# Substitutions in a nanobody against a Knr4/Smi1-like protein

The starting design is a nanobody that sits against helices and neighbouring loops of its target, a bacterial Knr4/Smi1-like domain-containing protein. All structures and binding effects described here come from computation, and none has been measured.

Target sequence: MEALKQRLEKAITEGIQARQRYYDSIELDAEQELGEPAAEASIQKLESILGTALPPSYRAFLLLHNGWKEIDGGVDLVPLEELLGITNEHDLSAWKQSALDSGDDVAARSLVIGASLITATKYLLDPVAASQDGEWPLLQYHHEIEAEVPSFIEWLEDSVEEYLELAELDMSDDE

Starting nanobody: DVQLVESGGGLVQPGGSLRLSCAASESISSFKRLAWYRQGPGEQRELVAVILSSGAEFYADSVKGRFTISRDNAKNMVYLLMSNLRPEDTAVYYCNRNKNAPWGQGTQVTVSS

In silico complex, binder last:
């Protein structure tokens, strides 16, 4: 919908700016990169494989940007090509197989939309816990679930506030 | 106030490894961030690595790919695993939750042949 698209565009714009402000406050370089819009056909292919529609906010994100490199220190939101198994930069299929073999039901059933090349961090969308509006909770996972937010868009909006607060912690003097 | 005590420094050869430890006097599970800083001879203190409560990790370009920050909330510990050490990594290393909190004594790392 147009309202969701506008809300999402705002959260993306503010999210890049908040992250840049934090990176500047700690004098670290960060090379965030938003992907080009995903093709509708590629999204539909993923939905066919999953047997369900993607959450509206994540689907709308993909129509704006096919991934977001370096969204959080060393973590990428992965492009559709990786979700479809066309590429394997983050070894997602092996990770999912390991989750299945170990009986980690939530990890095994969830869509892995974020991953690190450096750490065990994963961002998961859990289709089994879908809400009435079709949104799936986002789980921040590092060997176990460390946080849960009701939707991709709420997670993204919350992250904006978190980065703004973090920037203030290092810019604050005794003033 | 939470006290953070650094340890694990020492003298190593170039290419060597060390693990620094930071022991907290209280629970660290609620801290939004924890970080390692370092100060070389005659230099200003600089940020080396940050770990957020979300698990996100940030690194200075000079150490990216060589250093790993971690935290163990159950033990109230923060770690810095340093590998492939270079002479320019020689510094006193400090852990802290932000630059405005009290600093500890730090731990000396010297990389020299």
């Amino acid at each position: 919908m147009e309202a969701l698209k506008q809300r999402l565009e705002k959260a993306i714009t503010e999210g890049i700016q908040a992250r840049q402000r934090y990176y500047d406050s700690i004098e670290l370089d960060a090379e965030q990169e938003l992907g080009e819009p995903a093709a509708e056909a590629s999204i539909q292919k993923l939905e066919s494989i999953l047997g369900t529609a993607l959450p509206p906010s994540y689907r709308a994100f993909l129509l704006l940007h096919n991934g977001w490199k370096e969204i959080d220190g060393g973590v990428d939101l992965v492009p559709l090509e990786e979700l479809l198994g066309i590429t394997n930069e983050h070894d997602l299929s092996a990770w999912k197989q390991s989750a299945l073999d170990s009986g980690d039901d939530v990890a095994a059933r969830s869509l892995v939309i974020g991953a690190s090349l450096i750490t065990a961090t994963k961002y998961l969308l859990d289709p089994v816990a879908a809400s009435q509006d079709g949104e799936w909770p986002l789980l921040q996972y590092h060997h176990e679930i460390e946080a849960e937010v009701p939707s991709f868009i709420e997670w993204l909006e919350d992250s904006v506030e978190e980065y703004l607060e973090l920037a203030e912690l290092d810019m604050s003097d005794d003033e | 106030d939470v006290q953070l005590v650094e340890s694990g420094g020492g003298l190593v050869q170039p290419g060597g490894s060390l693990r620094l430890s930071c022991a907290a006097s209280e629970s660290i599970s609620s801290f939004k961030r924890l970080a390692w800083y370092r100060q070389g001879p005659g230099e200003q203190r600089e940020l080396v690595a940050v770990i957020l409560s979300s698990g996100a990790e940030f690194y200075a370009d000079s150490v990216k790919g060589r250093f790993t920050i971690s935290r163990d909330n159950a033990k109230n510990m923060v770690y810095l695993l340093m590998s492939n050490l270079r002479p320019e990594d020689t510094a006193v290393y400090y852990c802290n939750r932000n630059k405005n909190a009290p600093w500890g004594q730090g731990t000396q790392v010297t990389v020299s042949s």

Numbering runs sequentially along each chain, without an antibody scheme.

In the binder's CDR2, F58 nestles among target Y22, Y23, G73 and Y163, while L52 meets target L166 and E57 meets target T119. In CDR1, K32 and R33 form salt bridges with target E165 and D170, respectively. K99 of CDR3 also rests on D170. From the framework, L47 covers target I26 and L28, and D61 lies near the similarly charged target D29.

## F58L

Is predicted binding increased, decreased or unchanged by F58L? Decreased. Leucine replaces the ring that touches three target tyrosines, and the variant has no reliable placement. Its shorter, branched side chain may fill that hollow poorly.

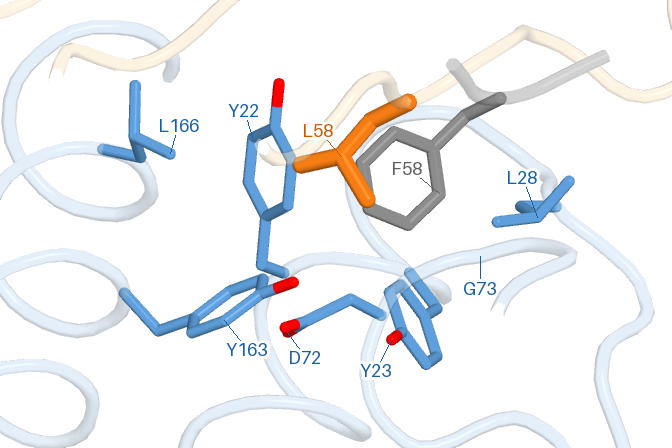
F58L beside target Y22, Y23, G73 and Y163, with the old side chain gray, the new one orange and target residues blue. Only one of the repeated predictions is pictured each time, with dashes for its possible hydrogen bonds; the discussion ignores those that don't recur across predictions.

## L52Y

Does L52Y cost us anything in modelled binding? Yes, binding weakens. Binder L52 lies against target L166, but with tyrosine the binding arrangement becomes uncertain. A bulky ring may crowd this spot.

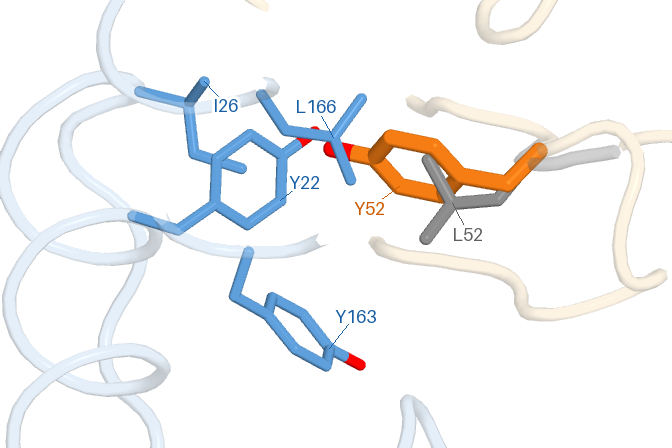
L52Y, overlaid on the earlier design's pose, with target Y22, I26, Y163 and L166.

## F58A

Is the expected effect of F58A on affinity positive, negative or null? Negative. No dependable complex emerges, probably because a methyl group cannot span the target tyrosines as phenylalanine does.

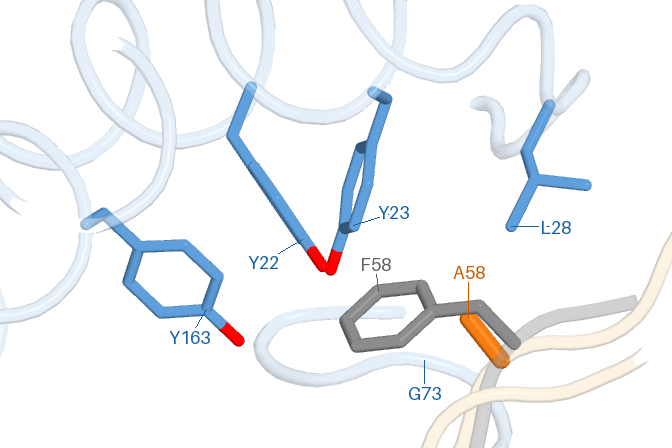
F58A among target Y22, Y23, L28, G73 and Y163.

## K32N and N100S

Do K32N and N100S together raise predicted binding, lower it or leave it alone? They lower it. Asparagine lacks the charge that pairs binder K32 with target E165, whereas binder N100 only grazes target L169, S172 and D173. The salt bridge is a plausible loss, but the new pose is uncertain and the substitutions are not separated. The starting design remains the current lead.

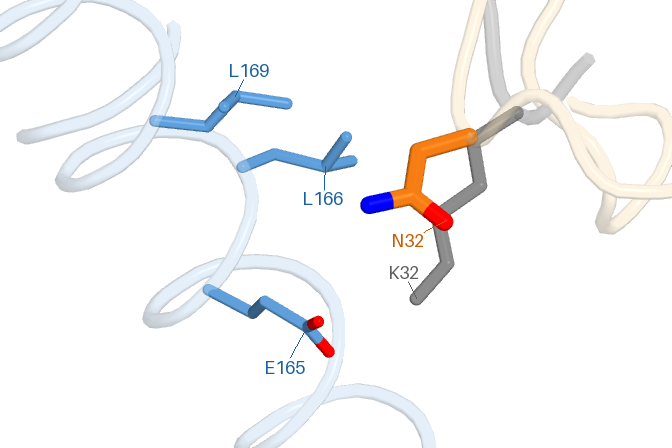
K32N near target E165, L166 and L169.

## R33Q

Does R33Q cost any computed binding? No, it brings a large gain. Arginine leans on target L166 and forms a salt bridge with D170. Glutamine hydrogen-bonds to both target Y22 and D170 and rests against L169. The backbone of binder K99 also bonds to D170, and contact with target L28 passes from binder L47 to F58.

A compact amide, able to donate and accept hydrogen bonds, seems to suit this space between helices better than a long, charged side chain. This variant becomes the current lead.

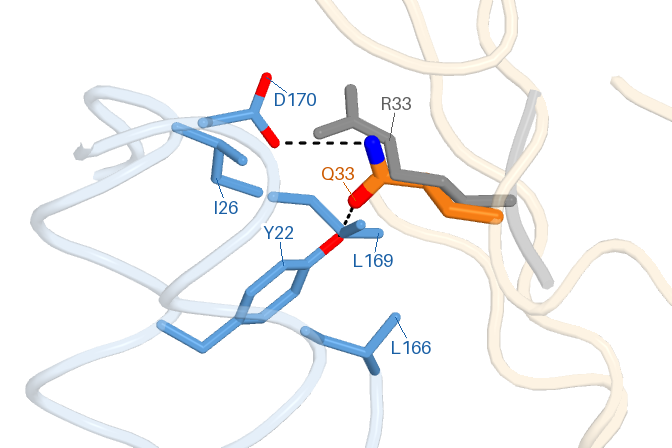
R33Q with target Y22, L166, L169 and D170.

## E57Y

Is the effect of E57Y on predicted affinity positive, negative or null? About null. Tyrosine keeps the contact with target T119 and adds packing and a hydrogen bond to H142, while binder K99 gains a salt bridge with target E27. These additions bring no clear benefit, so E57 stays.

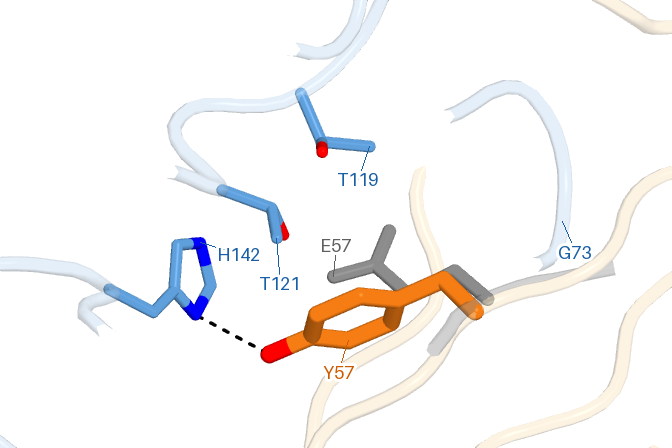
E57Y beside target G73, T119, T121 and H142.

## F58M

Is modelled binding increased, decreased or unchanged by F58M? Increased. In the current lead, phenylalanine touches target Y22, Y23, L28 and G73. Methionine keeps these and reaches Y163, and binder L52 now meets target Y22. A long, flexible hydrophobic chain may follow this hollow in a way that leucine and alanine, tried before R33Q, cannot. F58M is carried forward.

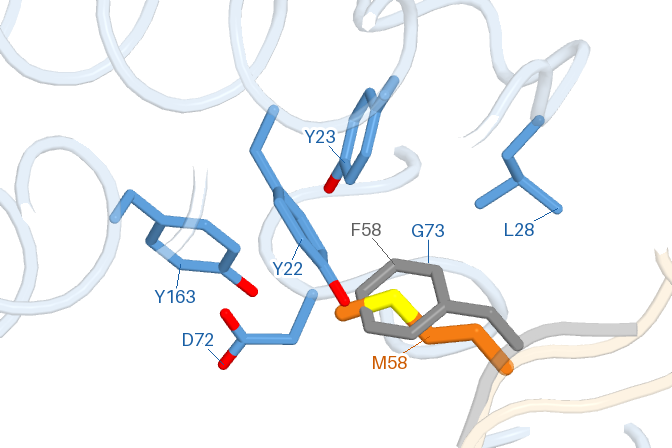
F58M among target Y22, Y23, L28, G73 and Y163.

## L52Y alongside Q33 and M58

Does L52Y cost us predicted binding in this new setting? Yes, a great deal. Leucine now touches both target Y22 and L166, and tyrosine again leaves the nanobody without a convincing pose. Losses in both settings suggest that room is limited, and L52 stays.

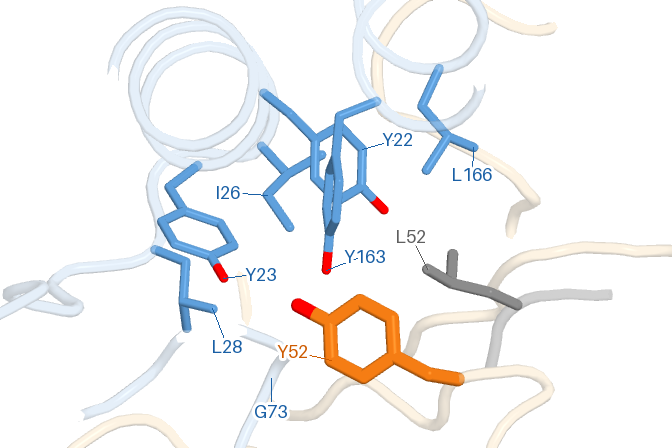
L52Y near target Y22, Y23, Y163 and L166.

## A56N and N98G

Is the computed effect of A56N with N98G on affinity positive, negative or null? Positive. In CDR2, A56 has no stable partner, whereas asparagine hydrogen-bonds to Y123 on a target strand. In CDR3, position 98 only brushes target L169 and D170 before and after. Its neighbours K99 and N100, however, gain backbone-to-backbone hydrogen bonds with L169, and N100 also bonds to the backbone of target E168.

Glycine may let the loop settle closer, though neither substitution can be credited alone. Both join the current lead.

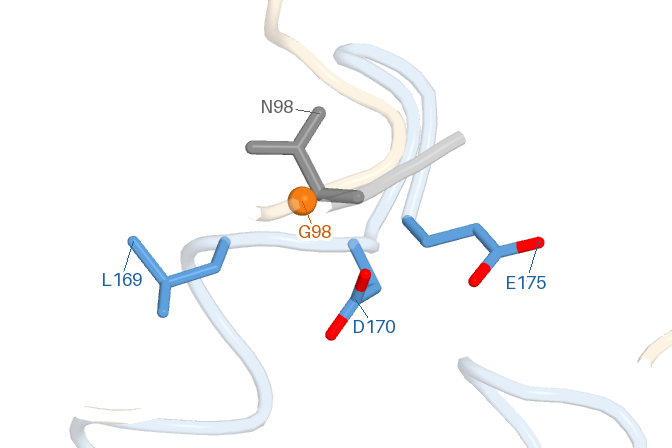
N98G beside target L169, D170 and E175.

## E57T

Does E57T raise expected binding, lower it or leave it alone? It lowers it. Glutamate rests on target T119, while threonine only skims T119 and G73. Binder M58 loses contact with target D72, and some CDR3 bonds to target E168 and L169 disappear. Since tyrosine is tolerated here, reach may matter more than charge.

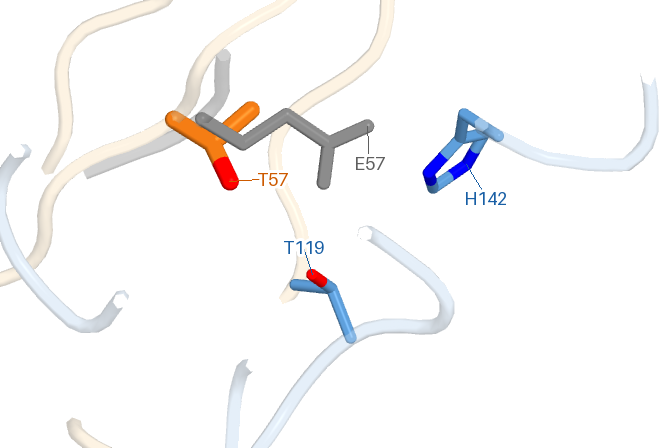
E57T with target T119 and H142.

## Y59R

Does Y59R cost anything in modelled binding? Yes, the loss is large. This CDR2 tyrosine makes only glancing contact with target L28 and T119, as does arginine, which also grazes I118. Farther away, binder K99 and N100 lose hydrogen bonds to the backbone of target E168 and L169. The local contacts do not explain so large a drop.

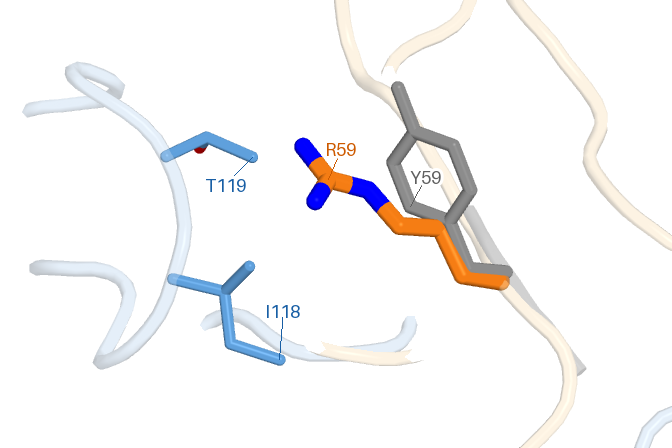
Y59R near target I118 and T119.

## K32R and Y59W

Is the predicted effect of K32R with Y59W on affinity positive, negative or null? Negative. Arginine preserves the salt bridge to target E165, and tryptophan, like tyrosine, stays at the fringe of target L28 and T119, also brushing I118. The contacts offer no clear cause, and either substitution could be responsible.

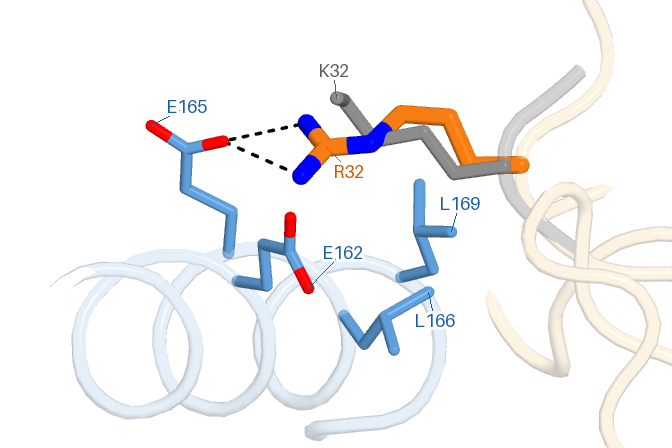
K32R beside target E162, E165, L166 and L169.

## Y59N and G98P

Is computed binding increased, decreased or unchanged by Y59N with G98P? Sharply decreased. Position 59 remains peripheral, while proline presses on target I26, which glycine does not. Binder Q33 trades packing on target L169 for Y22, M58 leaves target D72, and K99 loses its bond to the backbone of target S25.

New contacts, including a salt bridge from binder K64 to target E70, do not compensate. Rigid proline may reshape CDR3, but its effect cannot be separated from that of Y59N.

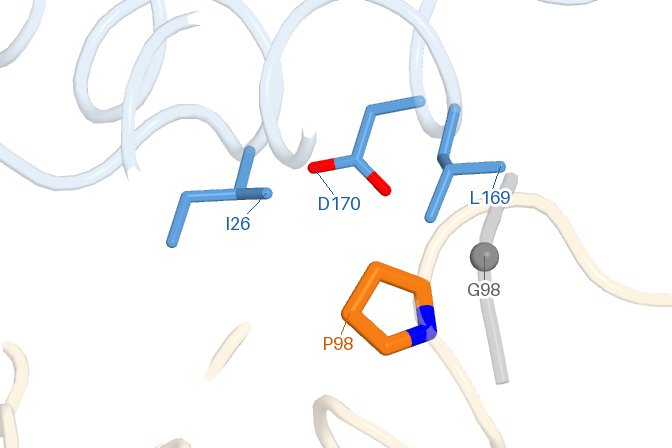
G98P with target I26, L169 and D170.

## Q33F

Does Q33F cost us any expected binding? Yes, heavily. Phenylalanine lies against target L166, L169 and D170 but cannot make glutamine's hydrogen bonds to Y22 and D170. CDR3 also loses bonds to the backbone of target E168 and L169. This site appears to need well-placed polar groups as well as packing.

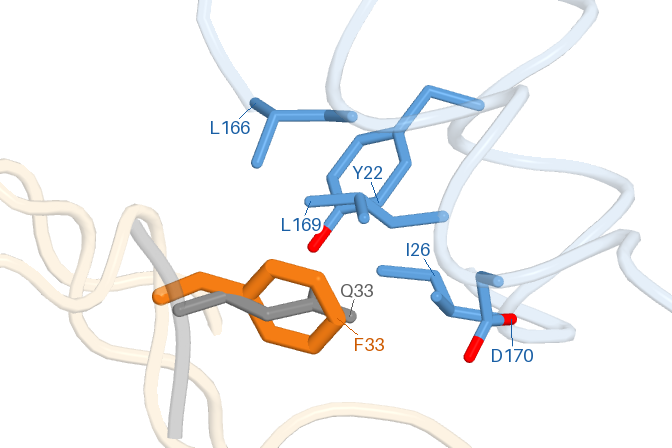
Q33F among target Y22, L166, L169 and D170.

## S54D and E57Q

Is the modelled effect of S54D with E57Q on affinity positive, negative or null? Roughly null. In CDR2, S54 hardly reaches target Q140 and E146, whereas aspartate packs against Q140 and hydrogen-bonds to it. Glutamine keeps the contact with target T119, consistent with reach mattering at position 57. Binder N56 switches its hydrogen bond from target Y123 to the backbone of D72. Neither substitution is kept.

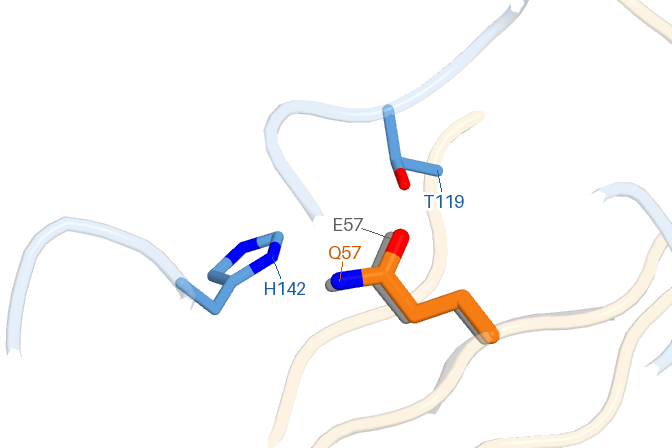
E57Q beside target T119 and H142.

## Y59T

Does Y59T raise predicted binding, lower it or leave it alone? It lowers it greatly. Of tyrosine's light contacts with target L28 and T119, threonine keeps only L28, and the same CDR3 bonds vanish as with Y59R. Every variant lacking Y59 fares worse, so this tyrosine may support the binder's shape or orientation.

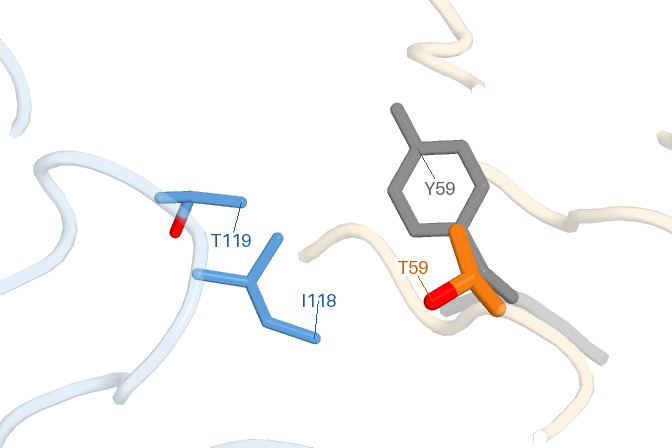
Y59T near target I118 and T119.

## What this target wants from a binder

The best design carries R33Q, A56N, F58M and N98G. It is predicted to bind far better than the start, and its interface is modelled with confidence.

Final nanobody: DVQLVESGGGLVQPGGSLRLSCAASESISSFKQLAWYRQGPGEQRELVAVILSSGNEMYADSVKGRFTISRDNAKNMVYLLMSNLRPEDTAVYYCNRGKNAPWGQGTQVTVSS

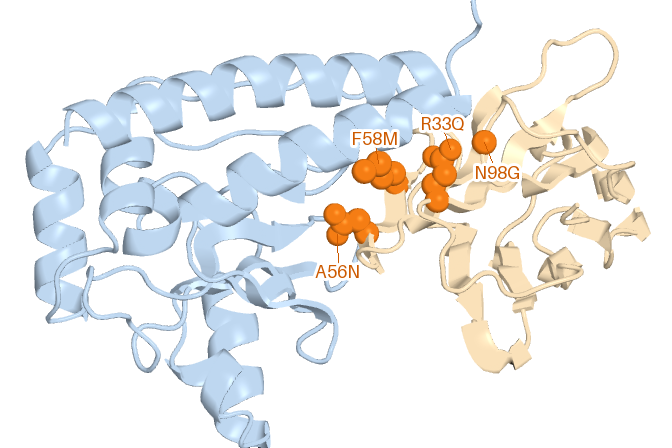
The whole final complex, with the target pale blue, the binder pale orange and side chains that differ from the start as orange spheres.

The predictions favor a long, flexible hydrophobic side chain at binder position 58, among target Y22, Y23 and Y163, and glutamine at 33, linking target Y22 and D170. They favor N56 and G98 as a pair, with N56 bonding to target Y123 and binder K99 and N100 holding the target backbone around L169. They also support keeping leucine at 52, lysine at 32 opposite target E165, tyrosine at 59, and a side chain at 57 long enough to rest on target T119.

They argue against leucine or alanine at 58, tyrosine at 52, phenylalanine at 33, threonine at 57, and replacing Y59, however slight its contacts look. Extra hydrogen bonds to target Q140 or H142 come with no clear predicted gain.